# Substitutions in a nanobody designed against FlaF

The target was the bacterial flagellar biosynthesis regulatory protein FlaF.

Target sequence: MKVPDYKDPSQQPANPLGAYAAQAKESLSQREKEAHALVKAANSMQKLVENMDGAGAADVSAEDIEVTLDYNRQLWALFYEKAEEQLEKAPDALSQNIISLGNFVFMRSRQISKETNRDAQKRLFSILVDINRQIATGLFSAR

Starting nanobody, numbered sequentially: EVQLVESGGGLVQAGGSLRLSCVASGITISKRWLAWYRQPPGNERDWVATIYLRFIDYADSVKGRFTVSRDNAKNTLYLQMNSLEPEDTATYYCWDYDSKIWGQGTLVTVSS

Predicted complex (target, then binder):
């Protein structure tokens, strides 16, 4: 499956997820597409958070939430599958970190889906936004 | 087309065990996001468990009692249910997230 074609870099912090992206031997264009897709997913989640404040829209639908979470799940499934394949060949601490982080993203996404408290939903989304932006930063810096 | 066929339901005493199967056709389950849901009588469907590659997650109410697994060669998803309680009485469905297809369900009745 192709990663959607986006180009929006995030500010870089040093983190082990950036090192994972550097090891992937993907073309610079492919890493840029992945980073842009992560930022797009982060921005879509952030927009839902802003709409939950009631300033613009009174009703953020369950469908809007699920579509946004599904896009992010598909991106993380890409990273997760690559890490799984690497771990089948050999132990790799970076790939294990991606698995652990992906597990977290998947579980948090389920938690958001069933959460009825808007403040809790916003906090959960904000965590996913931060994760996506950190990974995107790592992909742009991995040369 | 995608089809999911559940089986293995039945009547069991509290404390007992059952193993449910979900045979898939039209998809290859090895890299699919698959789930078990259940619908208690008169209630909505509730999520039970999810499996994707090595990712596995369970609803709190079934953790430690239920185990999801798959056999890729048989294209089959399993749900092992141990220490069953009357509250586990429901029709159990398997679900393929990407195709949005449900199985027909298999009824599990747990008696006191």
């Amino acid at each position: 499956m192709k990663v959607p074609d986006y180009k929006d870099p995030s500010q870089q912090p040093a983190n082990p997820l950036g090192a994972y992206a550097a090891q992937a031997k993907e073309s610079l264009s492919q890493r840029e597409k992945e980073a842009h897709a992560l930022v797009k997913a982060a921005n879509s989640m952030q927009k839902l958070v802003e709409n939950m404040d009631g300033a613009g829209a009174a009703d953020v639908s369950a469908e809007d939430i699920e579509v946004t979470l599904d896009y992010n799940r598909q991106l993380w499934a890409l990273f997760y599958e690559k890490a799984e394949e690497q771990l089948e060949k050999a132990p790799d601490a970076l790939s294990q970190n991606i698995i652990s982080l992906g597990n977290f993203v998947f579980m948090r996404s389920r938690q958001i889906s069933k959460e009825t408290n808007r403040d809790a939903q916003k906090r959960l989304f904000s965590i996913l936004v931060d994760i996506n932006r950190q990974i995107a930063t790592g992909l742009f810096s991995a040369r | 087309e995608v089809q999911l066929v559940e089986s293995g339901g039945g009547l069991v005493q509290a404390g007992g065990s059952l193993r449910l199967s979900c045979v898939a056709s039209g998809i290859t389950i090895s890299k699919r996001w698959l789930a078990w849901y259940r619908q208690p009588p008169g209630n909505e469907r509730d999520w039970v468990a999810t499996i994707y590659l090595r990712f596995i997650d369970y609803a709190d109410s079934v953790k430690g009692r239920f185990t999801v697994s798959r056999d890729n060669a048989k294209n089959t998803l399993y749900l092992q249910m141990n220490s069953l309680e009357p509250e586990d009485t429901a029709t159990y469905y398997c679900w393929d997230y990407d195709s949005k297809i449900w199985g027909q369900g298999t009824l599990v009745t747990v008696s006191s």

All structures and changes in binding were predicted by a computational model, not measured.

Step 1. Phe55Thr/Asp57Val altered the binder's CDR2 loop. Phe55 had packed against target Tyr80, Asn103, Phe106 and Met107, with a hydrogen bond from its backbone to Tyr80, while Asp57 only grazed Met107. The variant was predicted to bind far worse than the starting design, which remained the baseline. It could not be placed reliably on FlaF, perhaps because threonine was too small to cover the surface under the ring.

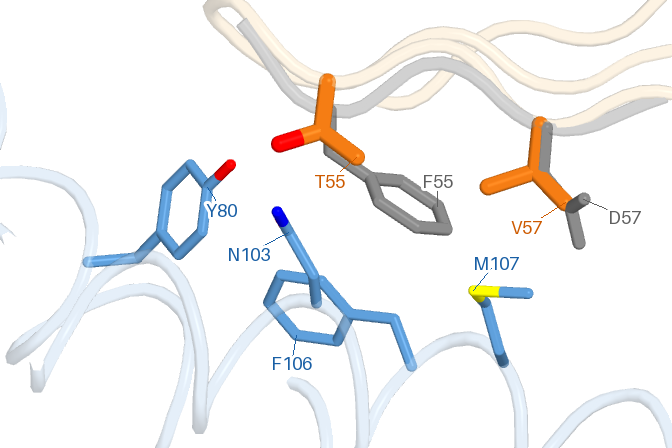
Phe55Thr/Asp57Val overlaid on the starting pose, with old side chains gray, new ones orange, and target Tyr80, Asn103, Phe106 and Met107 blue. Dashes in these pictures mark polar contacts in a single prediction; a bond that most other predictions lack is treated as absent in the text.

Step 2. Tyr52Asn/Phe55Trp enlarged the ring at position 55 and replaced Tyr52, which had rested on target Ala77 and Tyr80 and hydrogen-bonded to the Ala77 backbone. Predicted binding was much worse, with no dependable pose. Asparagine may have been too short, or tryptophan too bulky for the space between target Tyr80 and Phe106.

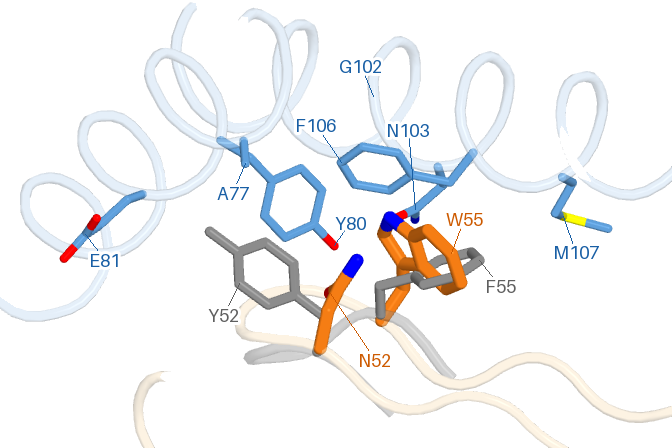
Tyr52Asn/Phe55Trp overlaid on the starting pose near target Ala77, Tyr80, Phe106 and Met107.

Step 3. Ser30Lys/Phe55Tyr/Asp57Glu/Asp98Asn spanned all three binding loops. Ser30 had no stable contact, Phe55 and Asp57 lay by target Met107, and Asp98 formed a salt bridge with target Arg73. This design was predicted to bind better and became the baseline, with all four substitutions. Lys30 paired with target Glu88, and Glu57 with target Arg110. Tyr55 kept the contacts with target Tyr80, Asn103 and Phe106 and hydrogen-bonded to the Met107 backbone, whereas Asn98 had no lasting partner. The longer reach of lysine and glutamate and the added hydroxyl plausibly outweighed the lost salt bridge, although their contributions could not be separated.

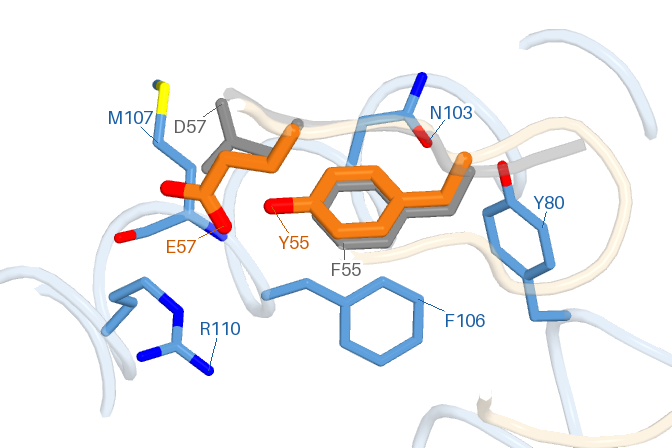
Phe55Tyr/Asp57Glu with target Tyr80, Asn103, Phe106, Met107 and Arg110.

Step 4. The next set was Lys30Pro/Arg54Tyr/Tyr55Val/Tyr97Gln. Lys30 and Tyr55 had the contacts just described, Arg54 lay along target Tyr80 and Ile99 and paired with Glu84, and Tyr97 hydrogen-bonded to target Asp70. The model predicted far worse binding and found no convincing arrangement. Losing two positive charges facing acidic residues, together with the ring at 55, was a likely cause.

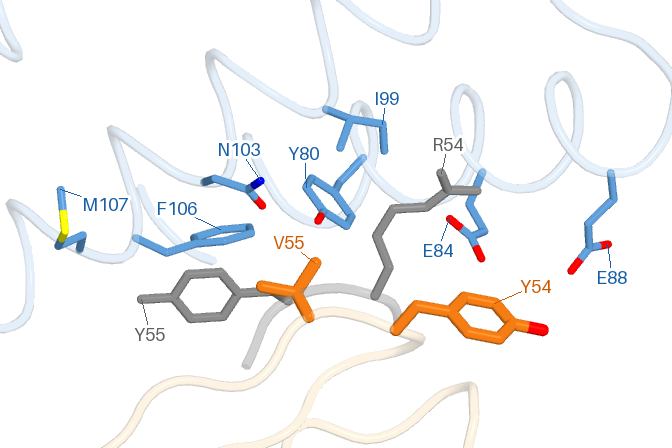
Arg54Tyr/Tyr55Val on the baseline pose beside target Tyr80, Glu84, Ile99 and Phe106.

Step 5. Thr50Lys/Leu53Thr/Arg54Tyr/Glu57Asn was confined to CDR2. Thr50 had brushed target Arg110, Leu53 had covered target Tyr80, Glu81 and Glu84, and Arg54 and Glu57 had paired with target Glu84 and Arg110, respectively. Binding was predicted to be much worse, and the new contacts were uncertain. Neither salt bridge could persist, and Lys50 may have been repelled by target Arg110.

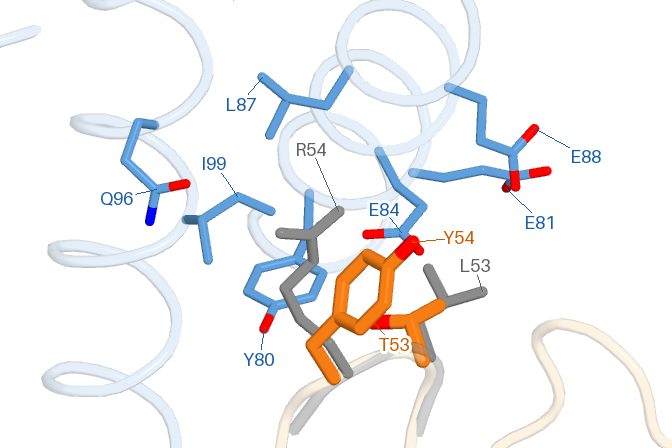
Leu53Thr/Arg54Tyr on the baseline pose near target Tyr80, Glu81, Glu84 and Ile99.

Step 6. Leu53Met/Arg54Tyr changed two neighbours that both touched target Tyr80 and Glu84. The pair was predicted to bind far worse, without a settled pose. Since methionine preserves much of leucine's nonpolar character, the lost arginine charge was the more obvious suspect.

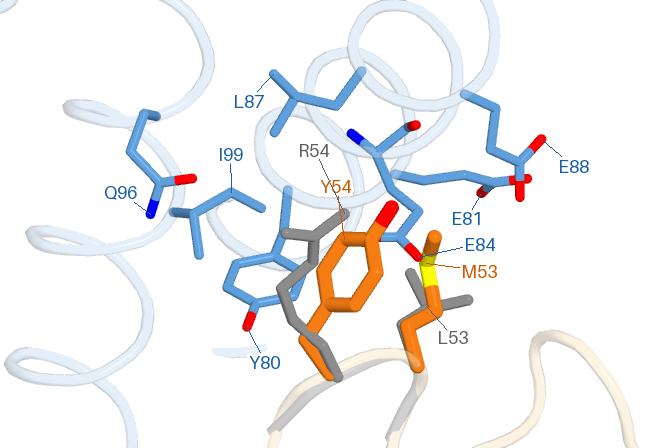
Leu53Met/Arg54Tyr overlaid near target Tyr80, Glu84, Leu87 and Ile99.

Step 7. Tyr52Met/Leu53Lys/Arg54Tyr/Tyr55Val replaced the four consecutive binder residues that contacted target Tyr80. Far worse binding was predicted, and no trustworthy complex emerged. Removing the rings at 52 and 55 and shifting the positive charge probably spoiled the fit around that tyrosine.

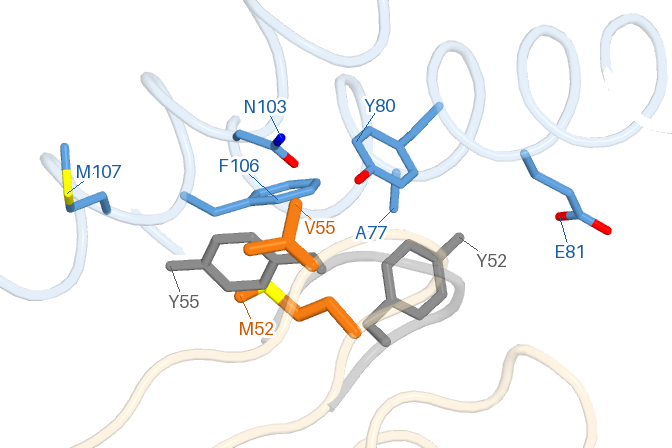
Tyr52Met/Tyr55Val on the baseline pose with target Ala77, Tyr80, Asn103 and Phe106.

Step 8. Trp33Leu/Arg54Tyr exchanged the CDR1 tryptophan that lay against target Arg73 and Phe106, along with the partner of target Glu84. The variant was predicted to bind much worse, and its position was unresolved. Leucine lacks the broad aromatic face that suits packing against arginine and phenylalanine, which may have compounded the loss of the salt bridge.

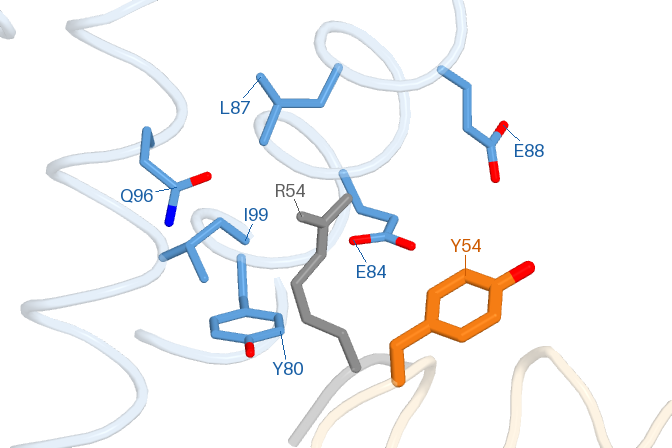
Arg54Tyr overlaid beside target Tyr80, Glu84, Leu87 and Ile99.

Step 9. Leu53Tyr/Arg54Leu/Tyr55Ile/Tyr97Val altered three residues around target Tyr80 and the one bonded to target Asp70. Predicted binding was far worse, with no reliable geometry. Leucine could mimic arginine's nonpolar stem but not its charge, and branched isoleucine is a poor copy of a flat ring, so nonpolar character alone seemed insufficient.

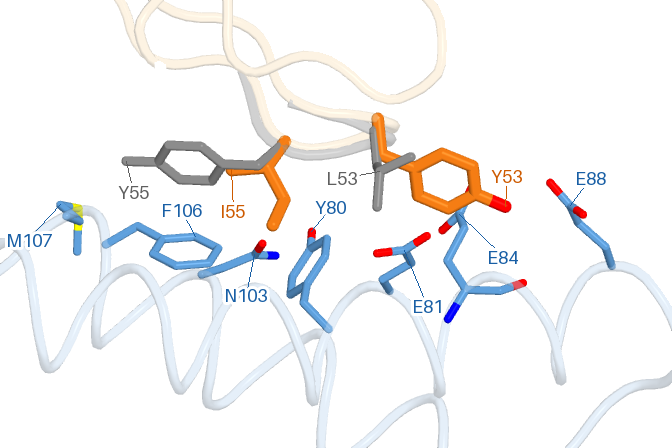
Leu53Tyr/Tyr55Ile on the baseline pose near target Tyr80, Glu81, Glu84 and Phe106.

Step 10. Trp33Glu/Tyr55Gln put polar side chains in place of two rings that touched target Phe106. The model predicted much worse binding and could not position the nanobody with confidence. Glutamate and glutamine are costly to remove from water and presumably covered this nonpolar patch poorly, even with target Arg73 nearby as a possible charge partner.

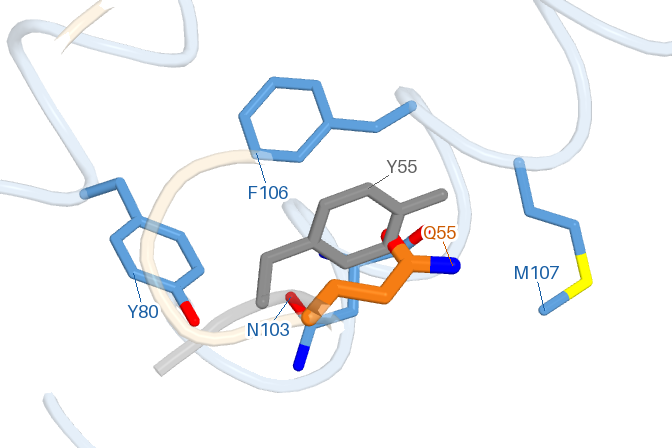
Tyr55Gln with target Tyr80, Asn103, Phe106 and Met107.

Step 11. Trp33Val/Tyr55His changed the same two neighbours of target Phe106. It was predicted to bind far worse, and no contacts could be assigned. Histidine retained a ring, but a smaller and more polar one, and valine probably left much of the tryptophan's space empty.

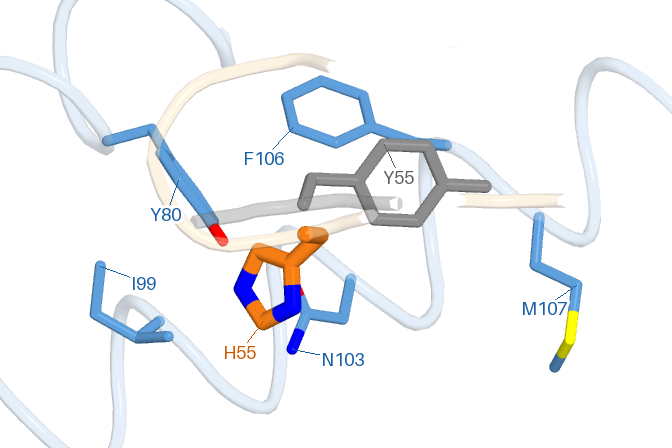
Tyr55His overlaid near target Tyr80, Asn103, Phe106 and Met107.

Step 12. Lys31Tyr/Leu53Gln/Arg54Tyr/Tyr97Met replaced Lys31, which had formed salt bridges with target Glu81 and Glu85, as well as two residues contacting target Glu84 and the partner of target Asp70. The prediction was for much worse binding, with an ill-defined pose. Neutralizing both Lys31 and Arg54 likely removed much of the attraction to this acidic helix face.

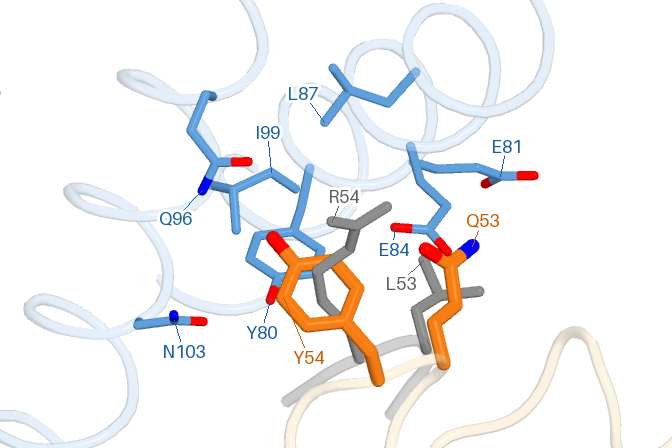
Leu53Gln/Arg54Tyr on the baseline pose beside target Tyr80, Glu81, Glu84 and Ile99.

Step 13. Lys30Ser/Tyr52Phe/Tyr55Phe/Tyr97Phe removed the partner of target Glu88 and the hydroxyls of three tyrosines. These residues had hydrogen-bonded to the target at the Ala77 backbone, the Met107 backbone and Asp70. Although every ring remained, the variant was predicted to bind far worse and had no clear pose. The starting design had accommodated Ser30 and Phe55, which cast suspicion on the hydroxyl at 52 or 97, or on the cumulative loss.

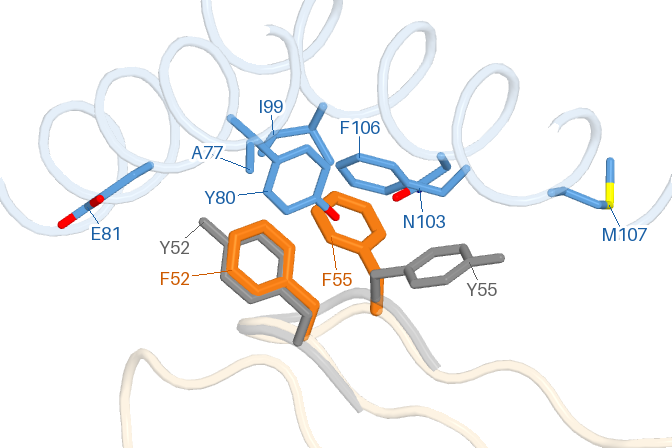
Tyr52Phe/Tyr55Phe overlaid near target Ala77, Tyr80, Phe106 and Met107.

Step 14. Trp33Ile/Tyr97Asn shrank the residue lying on target Arg73 and Phe106 and the one reaching target Asp70. Much worse binding was predicted, with no dependable structure. As in the other Trp33 variants, loss of the large ring was a plausible but unisolated cause.

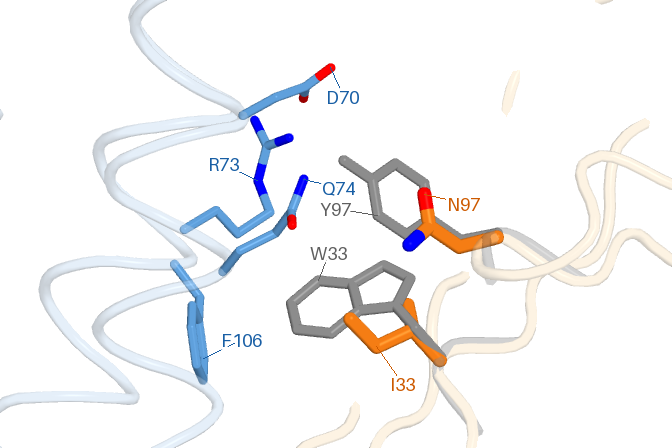
Trp33Ile/Tyr97Asn on the baseline pose with target Asp70, Arg73, Gln74 and Phe106.

Step 15. Lys30Tyr/Tyr52Phe/Leu53His/Tyr97Trp changed residues whose target contacts included Glu88, Ala77, Tyr80 and Asp70, respectively. This design was predicted to bind far worse, though its contacts could be resolved. Tyr30, His53 and the Arg54 backbone hydrogen-bonded to target Glu84, while Trp97 bonded to target Asp70 and packed against it, Arg73 and Gln74. Phe52 kept its packing but lost the bond to the target Ala77 backbone. The salt bridge to target Glu88 also disappeared, as did the packing of Lys31 against target Glu81. The contacts did not readily explain so large a decline, although Tyr52Phe and the loss of Lys30 were shared with step 13.

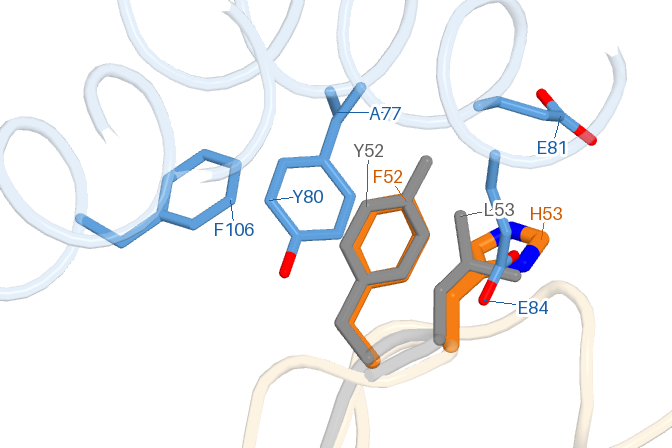
Tyr52Phe/Leu53His with target Ala77, Tyr80, Glu81, Glu84 and Phe106.

Step 16. Arg54Phe/Tyr97Phe removed the groups that had bonded to target Glu84 and Asp70. Binding was predicted to be much worse, and the pose was indeterminate. Like tyrosine and leucine at position 54, phenylalanine offered packing without charge, which suggested again that the salt bridge mattered.

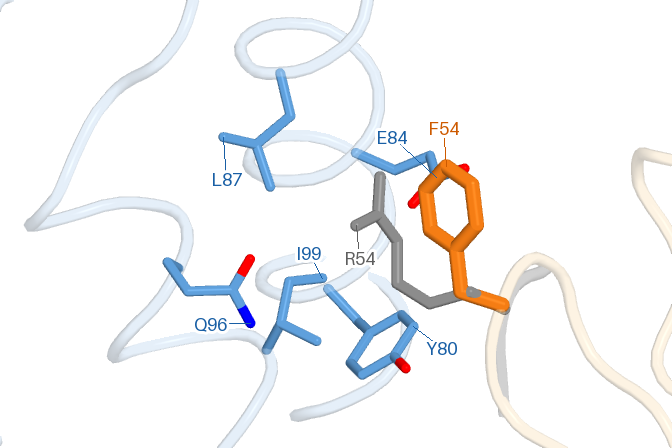
Arg54Phe overlaid beside target Tyr80, Glu84, Leu87 and Ile99.

Step 17. Arg32Ala/Tyr97Leu replaced a CDR1 arginine with no persistent target contact and the tyrosine bonded to target Asp70. The variant was predicted to bind better, and both substitutions joined the baseline. Ala32 also lacked a stable contact, while Leu97 gave up the hydrogen bond and packed against target Arg73. Leucine may have fitted that arginine's nonpolar stem, or removing Arg32 may have helped indirectly. The bond to target Asp70 thus appeared dispensable, so earlier Tyr97 variants may have suffered from their other substitutions.

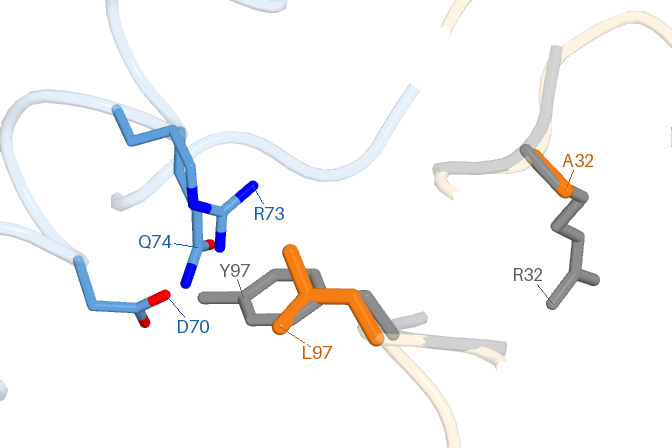
Arg32Ala/Tyr97Leu with target Asp70, Arg73 and Gln74.

The best design came from step 17 and carried Ser30Lys/Arg32Ala/Phe55Tyr/Asp57Glu/Tyr97Leu/Asp98Asn. It was predicted to bind far better than the starting nanobody, with a confidently modelled interface.

Final sequence: EVQLVESGGGLVQAGGSLRLSCVASGITIKKAWLAWYRQPPGNERDWVATIYLRYIEYADSVKGRFTVSRDNAKNTLYLQMNSLEPEDTATYYCWDLNSKIWGQGTLVTVSS

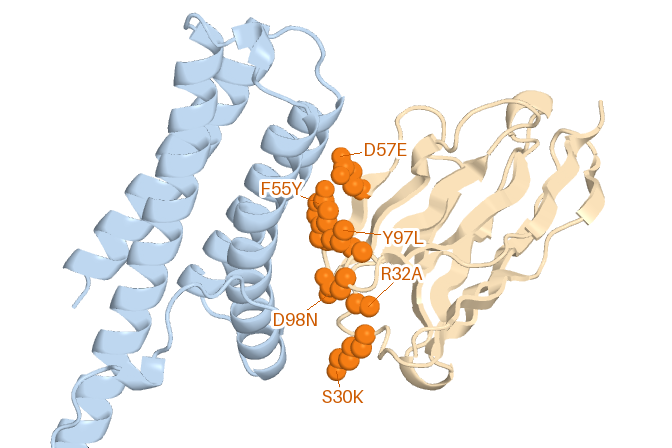
The final complex, with FlaF pale blue, the nanobody pale orange, and side chains differing from the start as orange spheres.

The predictions favored a binder that surrounded target Tyr80 with residues 52 to 55. Tyr52 supplied a ring and a hydrogen bond to the target Ala77 backbone, and Leu53 supplied nonpolar packing. Arg54 laid its long side chain against target Tyr80, Leu87 and Ile99 while pairing with Glu84. Position 55 suited tyrosine or phenylalanine, which joined Trp33 and Tyr52 against target Phe106.

Around this core, the predictions favored complementary charges: Lys31 opposite target Glu81 and Glu85, and Glu57 opposite target Arg110, against which framework Trp47 also rested. Leucine sufficed at 97, beside target Arg73. The Lys30 salt bridge and the bond from Tyr55 to target Met107 did not appear in the final interface and seemed less central.

Every variant that replaced Trp33, Tyr52, Leu53 or Arg54, or put anything but phenylalanine or tyrosine at 55, was predicted to bind far worse. None of these substitutions was tested alone, but together the predictions argued against shrinking the core rings, removing the Tyr52 hydroxyl or neutralizing the positive charges facing the acidic helix.